Scientist: The target is a DUF59 domain-containing protein from Lactobacillales: MSDSLNELPTEQQIMNERILEQLELVIDPELGIDIVNLGLVYQVEYREQNIAYVLMTLTTPACPLADIIFDEVDKAVKSLEEVDEVELELSFYPPWQPDRMSRYARIALGFSG

The starting nanobody, numbered sequentially along its chain, is: QVQLVESGGGVVQTGDSLMLSCTVSGHTSSIEAYGWFRQTPRKQREFVAAIRTKYRITIYGNSVKGRFTVSRDNAKNMVYLRMNSLKPEDTAVYFCAVGKKWNPNPVPPSLWDYWGQGTQVTVSS

The predicted pose of the binder on its target:
């Protein structure tokens, strides 16, 4: 079987996927859909010193329930034994739009799916 | 009631790194956010970076994203801006600011309650 190991995930890729899986447990309290399916998570990266980096947005900068989301992100990602700290970067560029949602989320929320 | 003092500015070459510090003193218990802005003589103050005291949340301006890192030392009431891969366009007076309230859109200077005097950063080509 010839592949240049191009399909084997690196340790970082494995940890990035595990971080994403924990973020799928974080439900937006207004929309009832997890923040990954909503397209709010732009990037994750497992970094040195057991730091999990999360680049994310909100559907609006004025989201009044954002602290609930931030608390749940911190708790969910820190449930991984390999993560000591979560560093969250909040970005509104590019602006979130509904087309960032998964097909499942768009259908669940009544967009053309 | 809150005093901010920036340090670490100077003249550097394109591609260099520089770290700015801001010492925050006075009545600091109500501070929810620390930030950095910069200004050139003919422009409005431009948002550079912010860090929330709760949850270690950071926000960066688009022109510095990926090159600058904001951090803080809670024990010393200090906030830092590490600037990597500096460009001539980064030449400005850099101001430290604090806000009593965190805002997820920290760009408007009017959201910030106290300001430092600024420190000059000059990046030559």
């Amino acid at each position: 079987m010839s592949d240049s190991l191009n399909e084997l995930p690196t340790e970082q890729q494995i940890m990035n996927e595990r971080i994403l899986e924990q973020l799928e447990l974080v439900i937006d309290p207004e929309l009832g859909i997890d923040i990954v399916n909503l397209g709010l998570v732009y990037q994750v990266e497992y970094r040195e010193q057991n730091i999990a980096y999360v680049l994310m947005t909100l559907t609006t900068p004025a989201c009044p329930l954002a602290d609930i989301i931030f608390d749940e992100v911190d708790k969910a990602v820190k449930s991984l034994e390999e993560v000591d700290e979560v560093e969250l970067e909040l970005s509104f560029y590019p602006p979130w739009q509904p087309d960032r949602m998964s097909r499942y989320a768009r259908i669940a929320l009544g967009f053309s799916g | 009631q809150v005093q901010l003092v920036e340090s670490g500015g100077g003249v550097v070459q394109t591609g260099d790194s520089l770290m700015l510090s801001c010492t925050v003193s006075g009545h600091t218990s109500s501070i929810e956010a620390y930030g950095w802005f910069r200004q050139t003589p003919r422009k409005q103050r431009e948002f550079v970076a912010a860090i929330r005291t709760k949850y270690r949340i950071t926000i960066y301006g688009n022109s510095v994203k990926g090159r600058f890192t904001v951090s803080r030392d809670n024990a010393k009431n200090m906030v830092y801006l590490r600037m990597n891969s500096l460009k001539p366009e980064d030449t400005a007076v850099y101001f430290c600011a604090v806000g009593k309230k965190w805002n997820p859109n920290p760009v408007p200077p009017s959201l910030w309650d106290y300001w430092g005097q600024g420190t000059q950063v000059t990046v030559s080509s």

Colleague: All structures and outcomes here are computed, not measured by experiment.

Scientist: The binder's Ile59, in CDR2, packs on the target's Leu90. How is binding affected by Ile59Trp?

Colleague: Negatively, by prediction. The variant has no reliable pose, perhaps because the indole ring is too bulky for this spot. The starting sequence remains the working design.

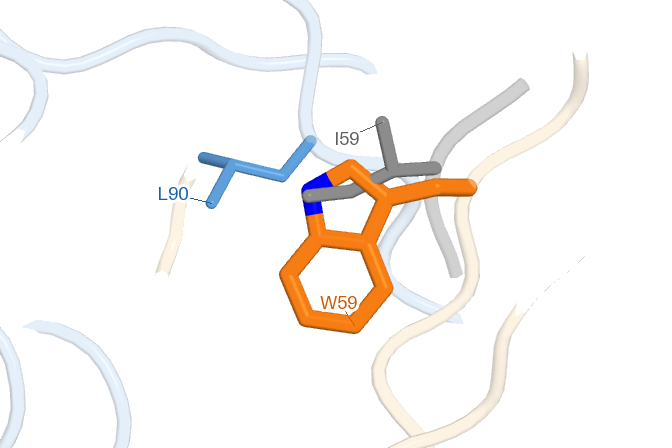
Ile59Trp beside the target's Leu90, with the old side chain gray, the new one orange and target residues blue. The close-ups each come from a single predicted structure, whose polar contacts are dashed; only those that persist from model to model count as bonds in the text.

Scientist: Rate Thr58Val + Pro104Phe. Thr58 makes backbone hydrogen bonds with the target's Leu88 and Leu90, while Pro104, in CDR3, rests on its Phe92.

Colleague: Neutral for binding, most likely, so neither edit is kept. Val58 retains those bonds and adds packing on the target's Glu89, while Phe104 trades Phe92 for Ala66, Phe70 and Leu90. The effects could be small or could cancel.

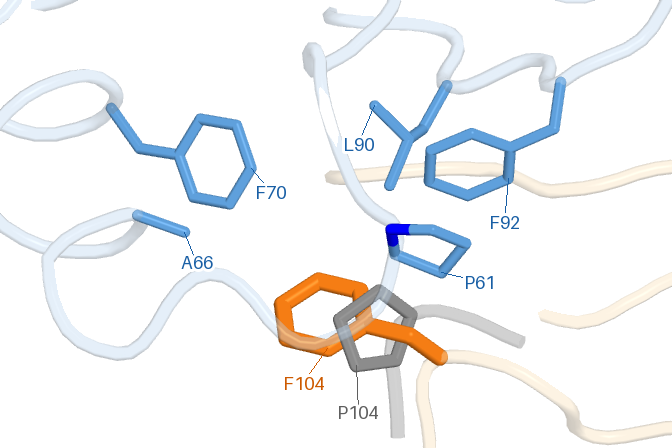
Pro104Phe among the target's Ala66, Phe70, Leu90 and Phe92.

Scientist: Arg56, in CDR2, forms a salt bridge with the target's Glu85 and a backbone bond with its Leu88. Thr58 bonds as before. Does Arg56Lys + Thr58Ser reduce binding?

Colleague: No, predicted binding holds, and the working design is unchanged. Lysine preserves the salt bridge and the backbone bonds all survive, as seems reasonable for such conservative swaps.

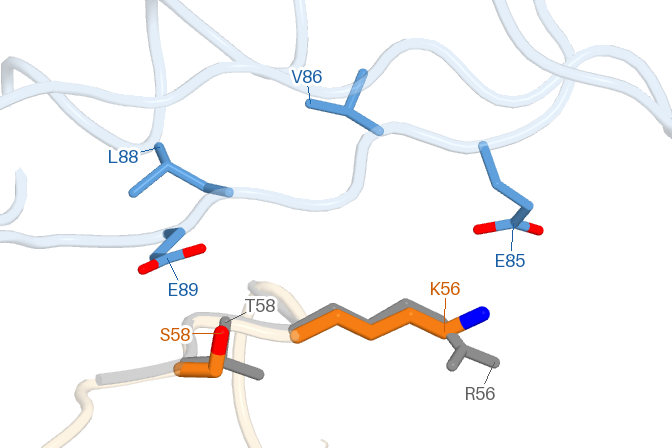
Arg56Lys + Thr58Ser near the target's Glu85, Leu88 and Glu89.

Scientist: In CDR2, Tyr55 lies against the target's helix at Phe70 and Asp71, and Ile57 touches its Phe70 and Leu88. Is Tyr55Arg + Ile57Phe harmful or helpful to the complex?

Colleague: Harmful in the model, so both are dropped. Arg55 forms salt bridges with the target's Asp71 and Asp74 but leaves Phe70, while Phe57 keeps the isoleucine's partners. The binder's Arg52 also switches from the target's Asp67 to Asp71. The new charge pairs may not make up for lost nonpolar packing, or the ring at 57 may fit poorly.

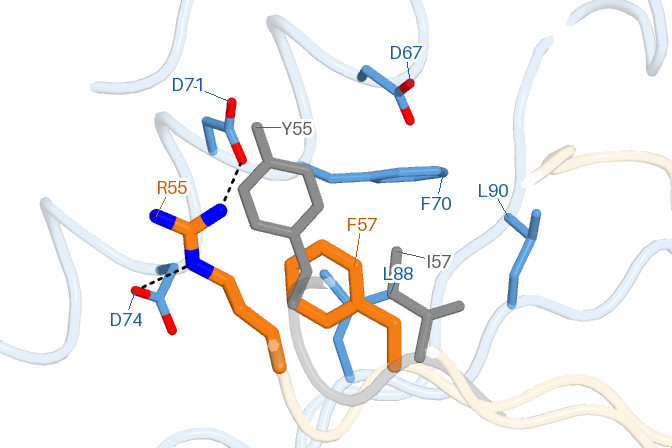
Tyr55Arg + Ile57Phe with the target's Phe70, Asp71, Asp74 and Leu88.

Scientist: Ala33 in CDR1 and Lys100 in CDR3 make no lasting contact with the target. Assume Ala33Gly + Lys100Asn is introduced. Is binding predicted to drop?

Colleague: No, it's predicted to stay level. The replacements don't engage the target either, which probably explains it. Neither is adopted.

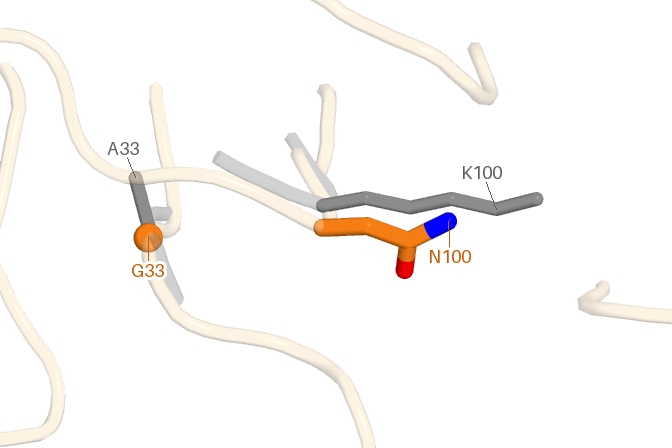
Ala33Gly + Lys100Asn, with no target residue close enough to draw.

Scientist: Take Thr58Val alone, at the residue that bonds to the backbone of the target's Leu88 and Leu90. Claim: this variant and the working design bind about equally. True or false?

Colleague: False; the variant is predicted to bind better and becomes the working design. The bonds persist, and Val58 packs on the target's Glu89. Valine suits an extended strand, and its extra methyl probably sits well against the nonpolar stem of the glutamate. This suggests Pro104Phe offset the gain earlier.

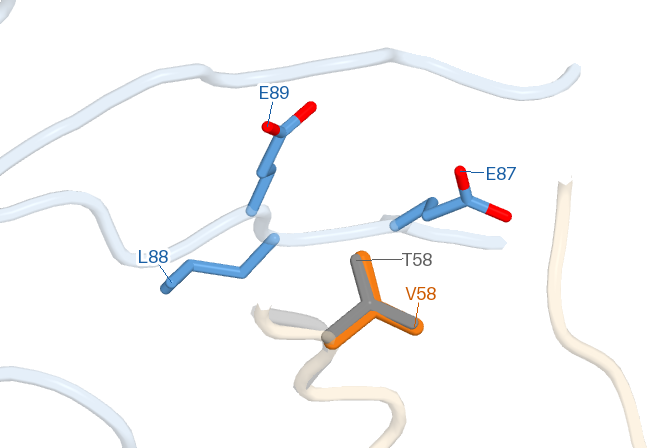
Thr58Val beside the target's Glu87, Leu88 and Glu89.

Scientist: Tyr55 touches the target's Phe70 and Asp71. Arg56 now packs and forms a salt bridge with the target's Glu87, while still bonding to Leu88. What does Tyr55Leu + Arg56Tyr do to binding?

Colleague: The predicted effect is positive, and both join the working design. Leu55 keeps the old contacts and adds the target's Asp74. Tyr56 gives up the salt bridge but retains the Glu87 packing and the backbone bond. Close fit may matter more here than charge pairing, though the credit can't be divided.

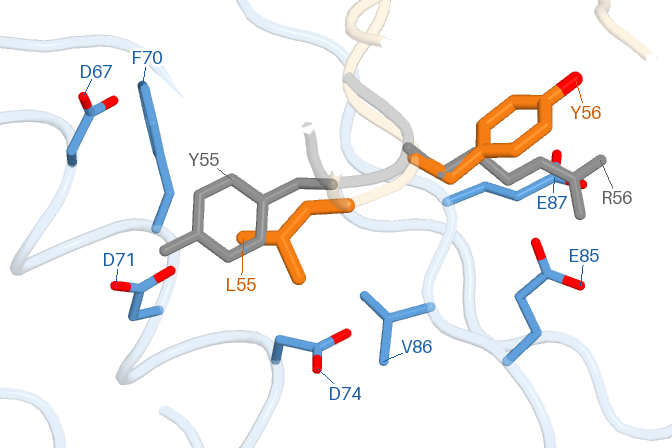
Tyr55Leu + Arg56Tyr with the target's Phe70, Asp71, Asp74 and Glu87.

Scientist: Rate Arg52Ser + Asn105Asp. Arg52, in CDR2, has a salt bridge to the target's Asp67, and Asn105, in CDR3, touches its Pro61.

Colleague: Beneficial for binding, most likely, and both are carried forward. Ser52 makes no regular contact with the target, and Asp105 stays on Pro61. That salt bridge appears dispensable, but the contacts don't explain the gain.

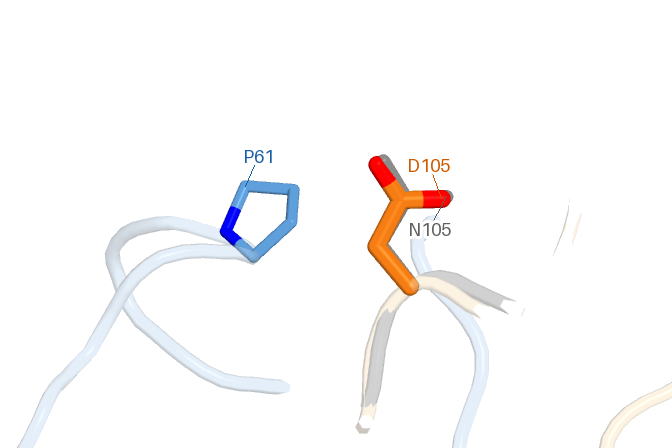
Asn105Asp next to the target's Pro61.

Scientist: Does Ile59Pro, replacing the side chain that rests on the target's Leu90, reduce binding?

Colleague: Yes, the predicted loss is large, and no dependable pose emerges. Proline lacks an amide hydrogen and constrains the backbone, so it probably distorts the stretch that pairs with the target's strand. Ile59 stays.

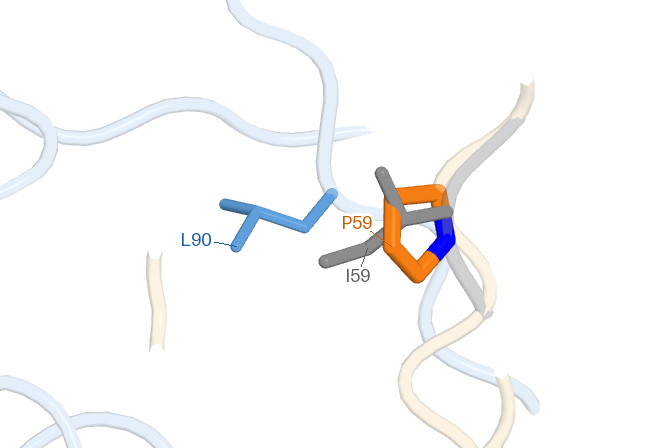
Ile59Pro laid onto the earlier design's pose, near the target's Leu90.

Scientist: Tyr56 lies on the target's Glu87 and bonds to Leu88, and Ile57 contacts its Phe70 and Leu88. Would Tyr56Arg + Ile57Val harm or help?

Colleague: It's predicted to harm binding, so neither is kept. Arg56 regains the salt bridge to Glu87, and Val57 touches the same residues as isoleucine. Losing the aromatic ring, losing a carbon at 57, or both may loosen the packing.

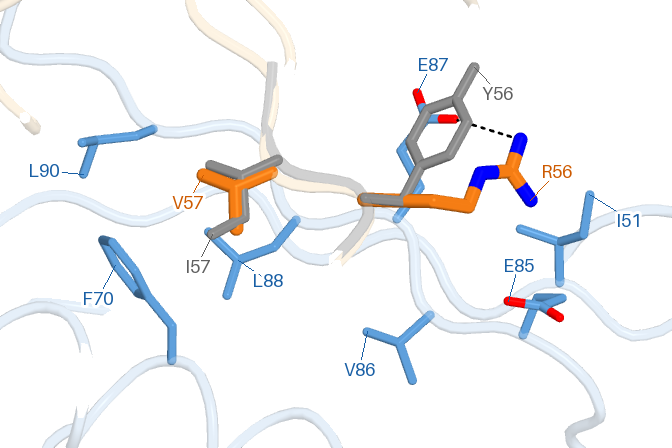
Tyr56Arg + Ile57Val with the target's Phe70, Glu87 and Leu88.

Scientist: Suppose Ile57Phe goes in alone, where isoleucine meets the target's Phe70 and Leu88. Is binding predicted to drop?

Colleague: Yes, steeply, and the model can't place the binder with confidence. The space between the target's helix and strand may be too tight for a rigid ring. That could also have contributed to the loss with Tyr55Arg + Ile57Phe. Ile57 is retained.

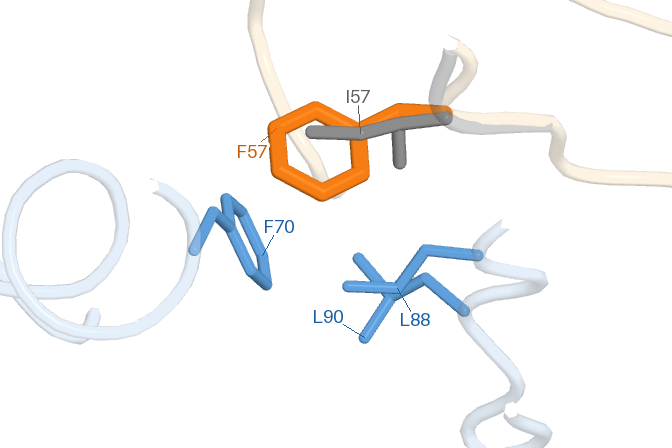
Ile57Phe overlaid on the earlier design's pose, with the target's Phe70, Leu88 and Leu90.

Scientist: Leu55 covers the target's Phe70, Asp71 and Asp74, and Asp105 touches its Pro61. True or false: Leu55Asn + Asp105Trp binds about as well as the working design?

Colleague: False; it's predicted to bind worse and is set aside. Asn55 swaps its packing for a hydrogen bond to the target's Asp71. Trp105 keeps Pro61 and reaches the target's Phe92, as does the binder's Ile59. Losing the nonpolar contact with Phe70 is a plausible cause, but the tryptophan could share the blame.

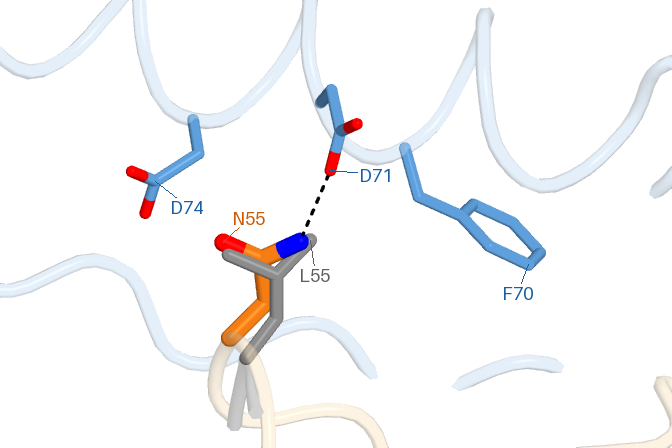
Leu55Asn beside the target's Phe70, Asp71 and Asp74.

Scientist: Tyr56 and Val58 pack on the target's Glu87 and Glu89 respectively, and supply the backbone bonds to its strand. How is binding affected by Tyr56Asp + Val58Ile?

Colleague: Very negatively, the model says, with no trustworthy pose. Aspartate would bring negative charge to an acidic strand, and isoleucine might crowd the pairing. Either could be responsible, and both are discarded.

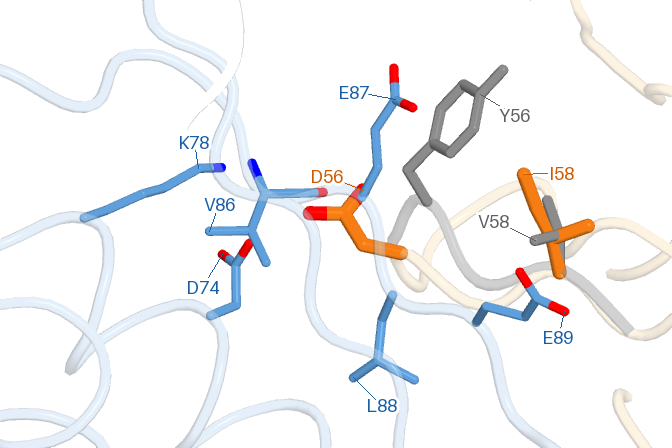
Tyr56Asp + Val58Ile placed on the earlier design's pose, along the target's Glu87, Leu88 and Glu89.

Scientist: Rate Leu55Ile + Tyr56Gln, with Leu55 on the target's Phe70, Asp71 and Asp74, and Tyr56 on its Glu87.

Colleague: Very harmful to binding, most likely, so the working design stands. Ile55 loses Asp71, and the binder's Asp105 comes away from the target's Pro61. Gln56 keeps its packing and backbone bond and even adds a hydrogen bond to Glu87. Isoleucine's earlier branch point may fit the helix poorly, or glutamine may be a weak substitute for a flat ring.

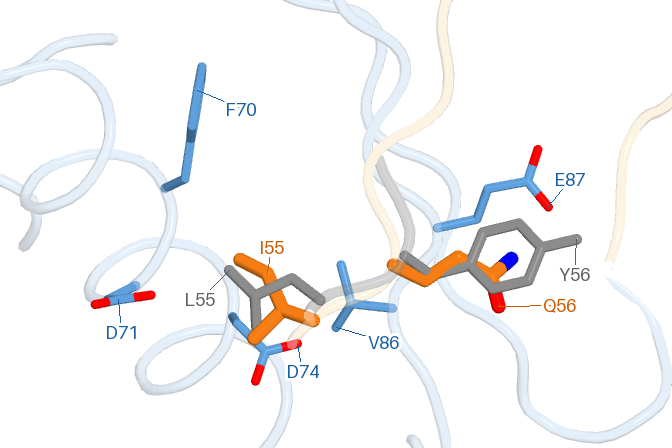
Leu55Ile + Tyr56Gln with the target's Phe70, Asp71, Asp74 and Glu87.

Scientist: Does Leu55Gly, at that same contact with the target's Phe70, Asp71 and Asp74, reduce binding?

Colleague: Yes, sharply in the prediction. Gly55 has no steady hold on the target. As a lone edit, it suggests leucine's packing matters, although glycine may also make the loop floppier. Leu55 remains.

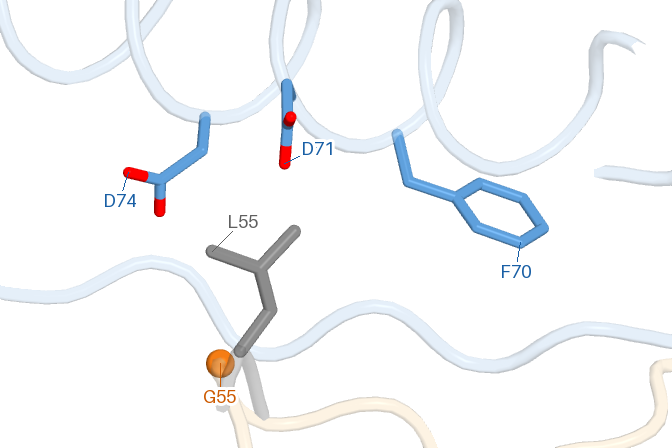
Leu55Gly facing the target's Phe70, Asp71 and Asp74.

Scientist: Trp102, in CDR3, only grazes the target's Asp67 and Phe70. Is Trp102Phe harmful or helpful to the complex?

Colleague: Helpful, by prediction, and it enters the working design. Phe102 just brushes Phe70. A smaller ring might settle more easily at the edge of the interface, but such faint contacts offer no firm explanation.

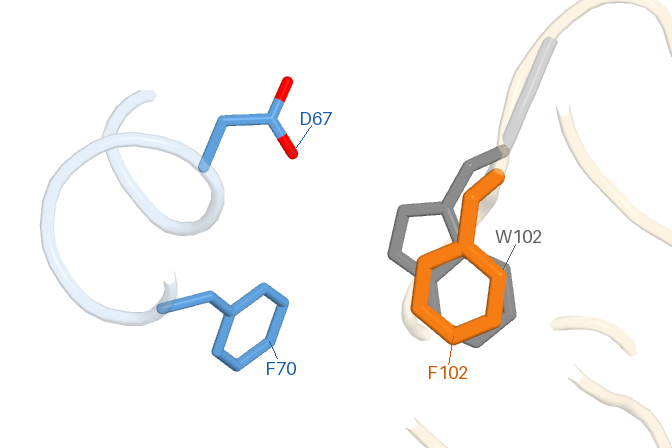
Trp102Phe near the target's Asp67 and Phe70.

Scientist: Assume Tyr56Glu replaces the ring that lies on the target's Glu87, at the position bonded to its Leu88. Is binding predicted to drop?

Colleague: Yes, it's predicted to drop a long way. Glu56 keeps the packing and backbone bond but puts its negative charge close to Glu87. Repulsion is the likely cause, perhaps along with loss of the ring, and that fits the Tyr56Asp + Val58Ile result. Tyr56 stays.

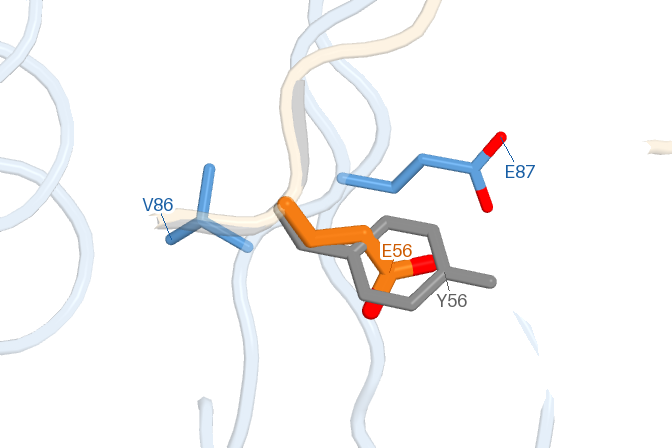
Tyr56Glu beside the target's Val86 and Glu87.

Scientist: Which design is best overall?

Colleague: The one carrying Arg52Ser + Tyr55Leu + Arg56Tyr + Thr58Val + Trp102Phe + Asn105Asp. It has a confidently modelled interface and is predicted to bind far better than the start. Its sequence is: QVQLVESGGGVVQTGDSLMLSCTVSGHTSSIEAYGWFRQTPRKQREFVAAISTKLYIVIYGNSVKGRFTVSRDNAKNMVYLRMNSLKPEDTAVYFCAVGKKFNPDPVPPSLWDYWGQGTQVTVSS

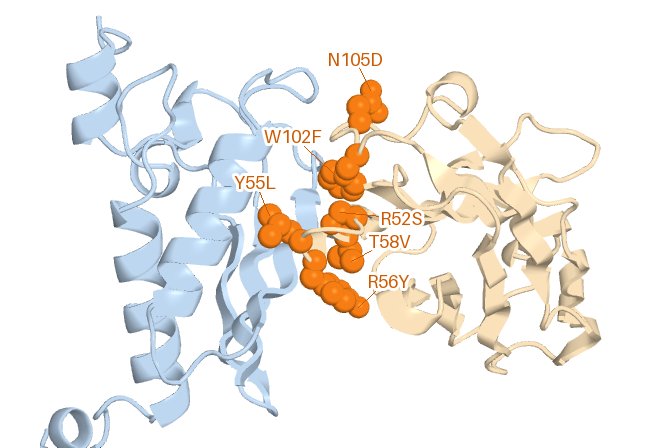
The whole final complex, with the target pale blue, the binder pale orange and side chains that differ from the start as orange spheres.

Scientist: So what does this target want from a binder?

Colleague: The predictions favor a CDR2 that pairs with the target's strand, with backbone bonds from binder positions 56 and 58 to Leu88 and Leu90. Along that strand they favor tyrosine at 56 over the target's Glu87, valine at 58 against Glu89 and isoleucine at 59 on Leu90. Toward the helix they favor medium-sized aliphatic side chains: leucine at 55 on Phe70, Asp71 and Asp74, and isoleucine at 57 on Phe70 and Leu88.

Around this core, the binder's framework Tyr60 and Lys65 meet the target's Glu89 and Ser91, and its Pro104 and Asp105 touch the target's Leu58 and Pro61. Phenylalanine is preferred to tryptophan at binder position 102.

In the binder, the predictions argue against negative charge at 56, glycine at 55, a large ring at 57 or 59, and proline at 59. Although the site is acidic, designs that add salt bridges or side-chain hydrogen bonds at 55 or 56 fare worse, always alongside another edit. Well-fitted packing around an intact backbone pairing looks like the better guide.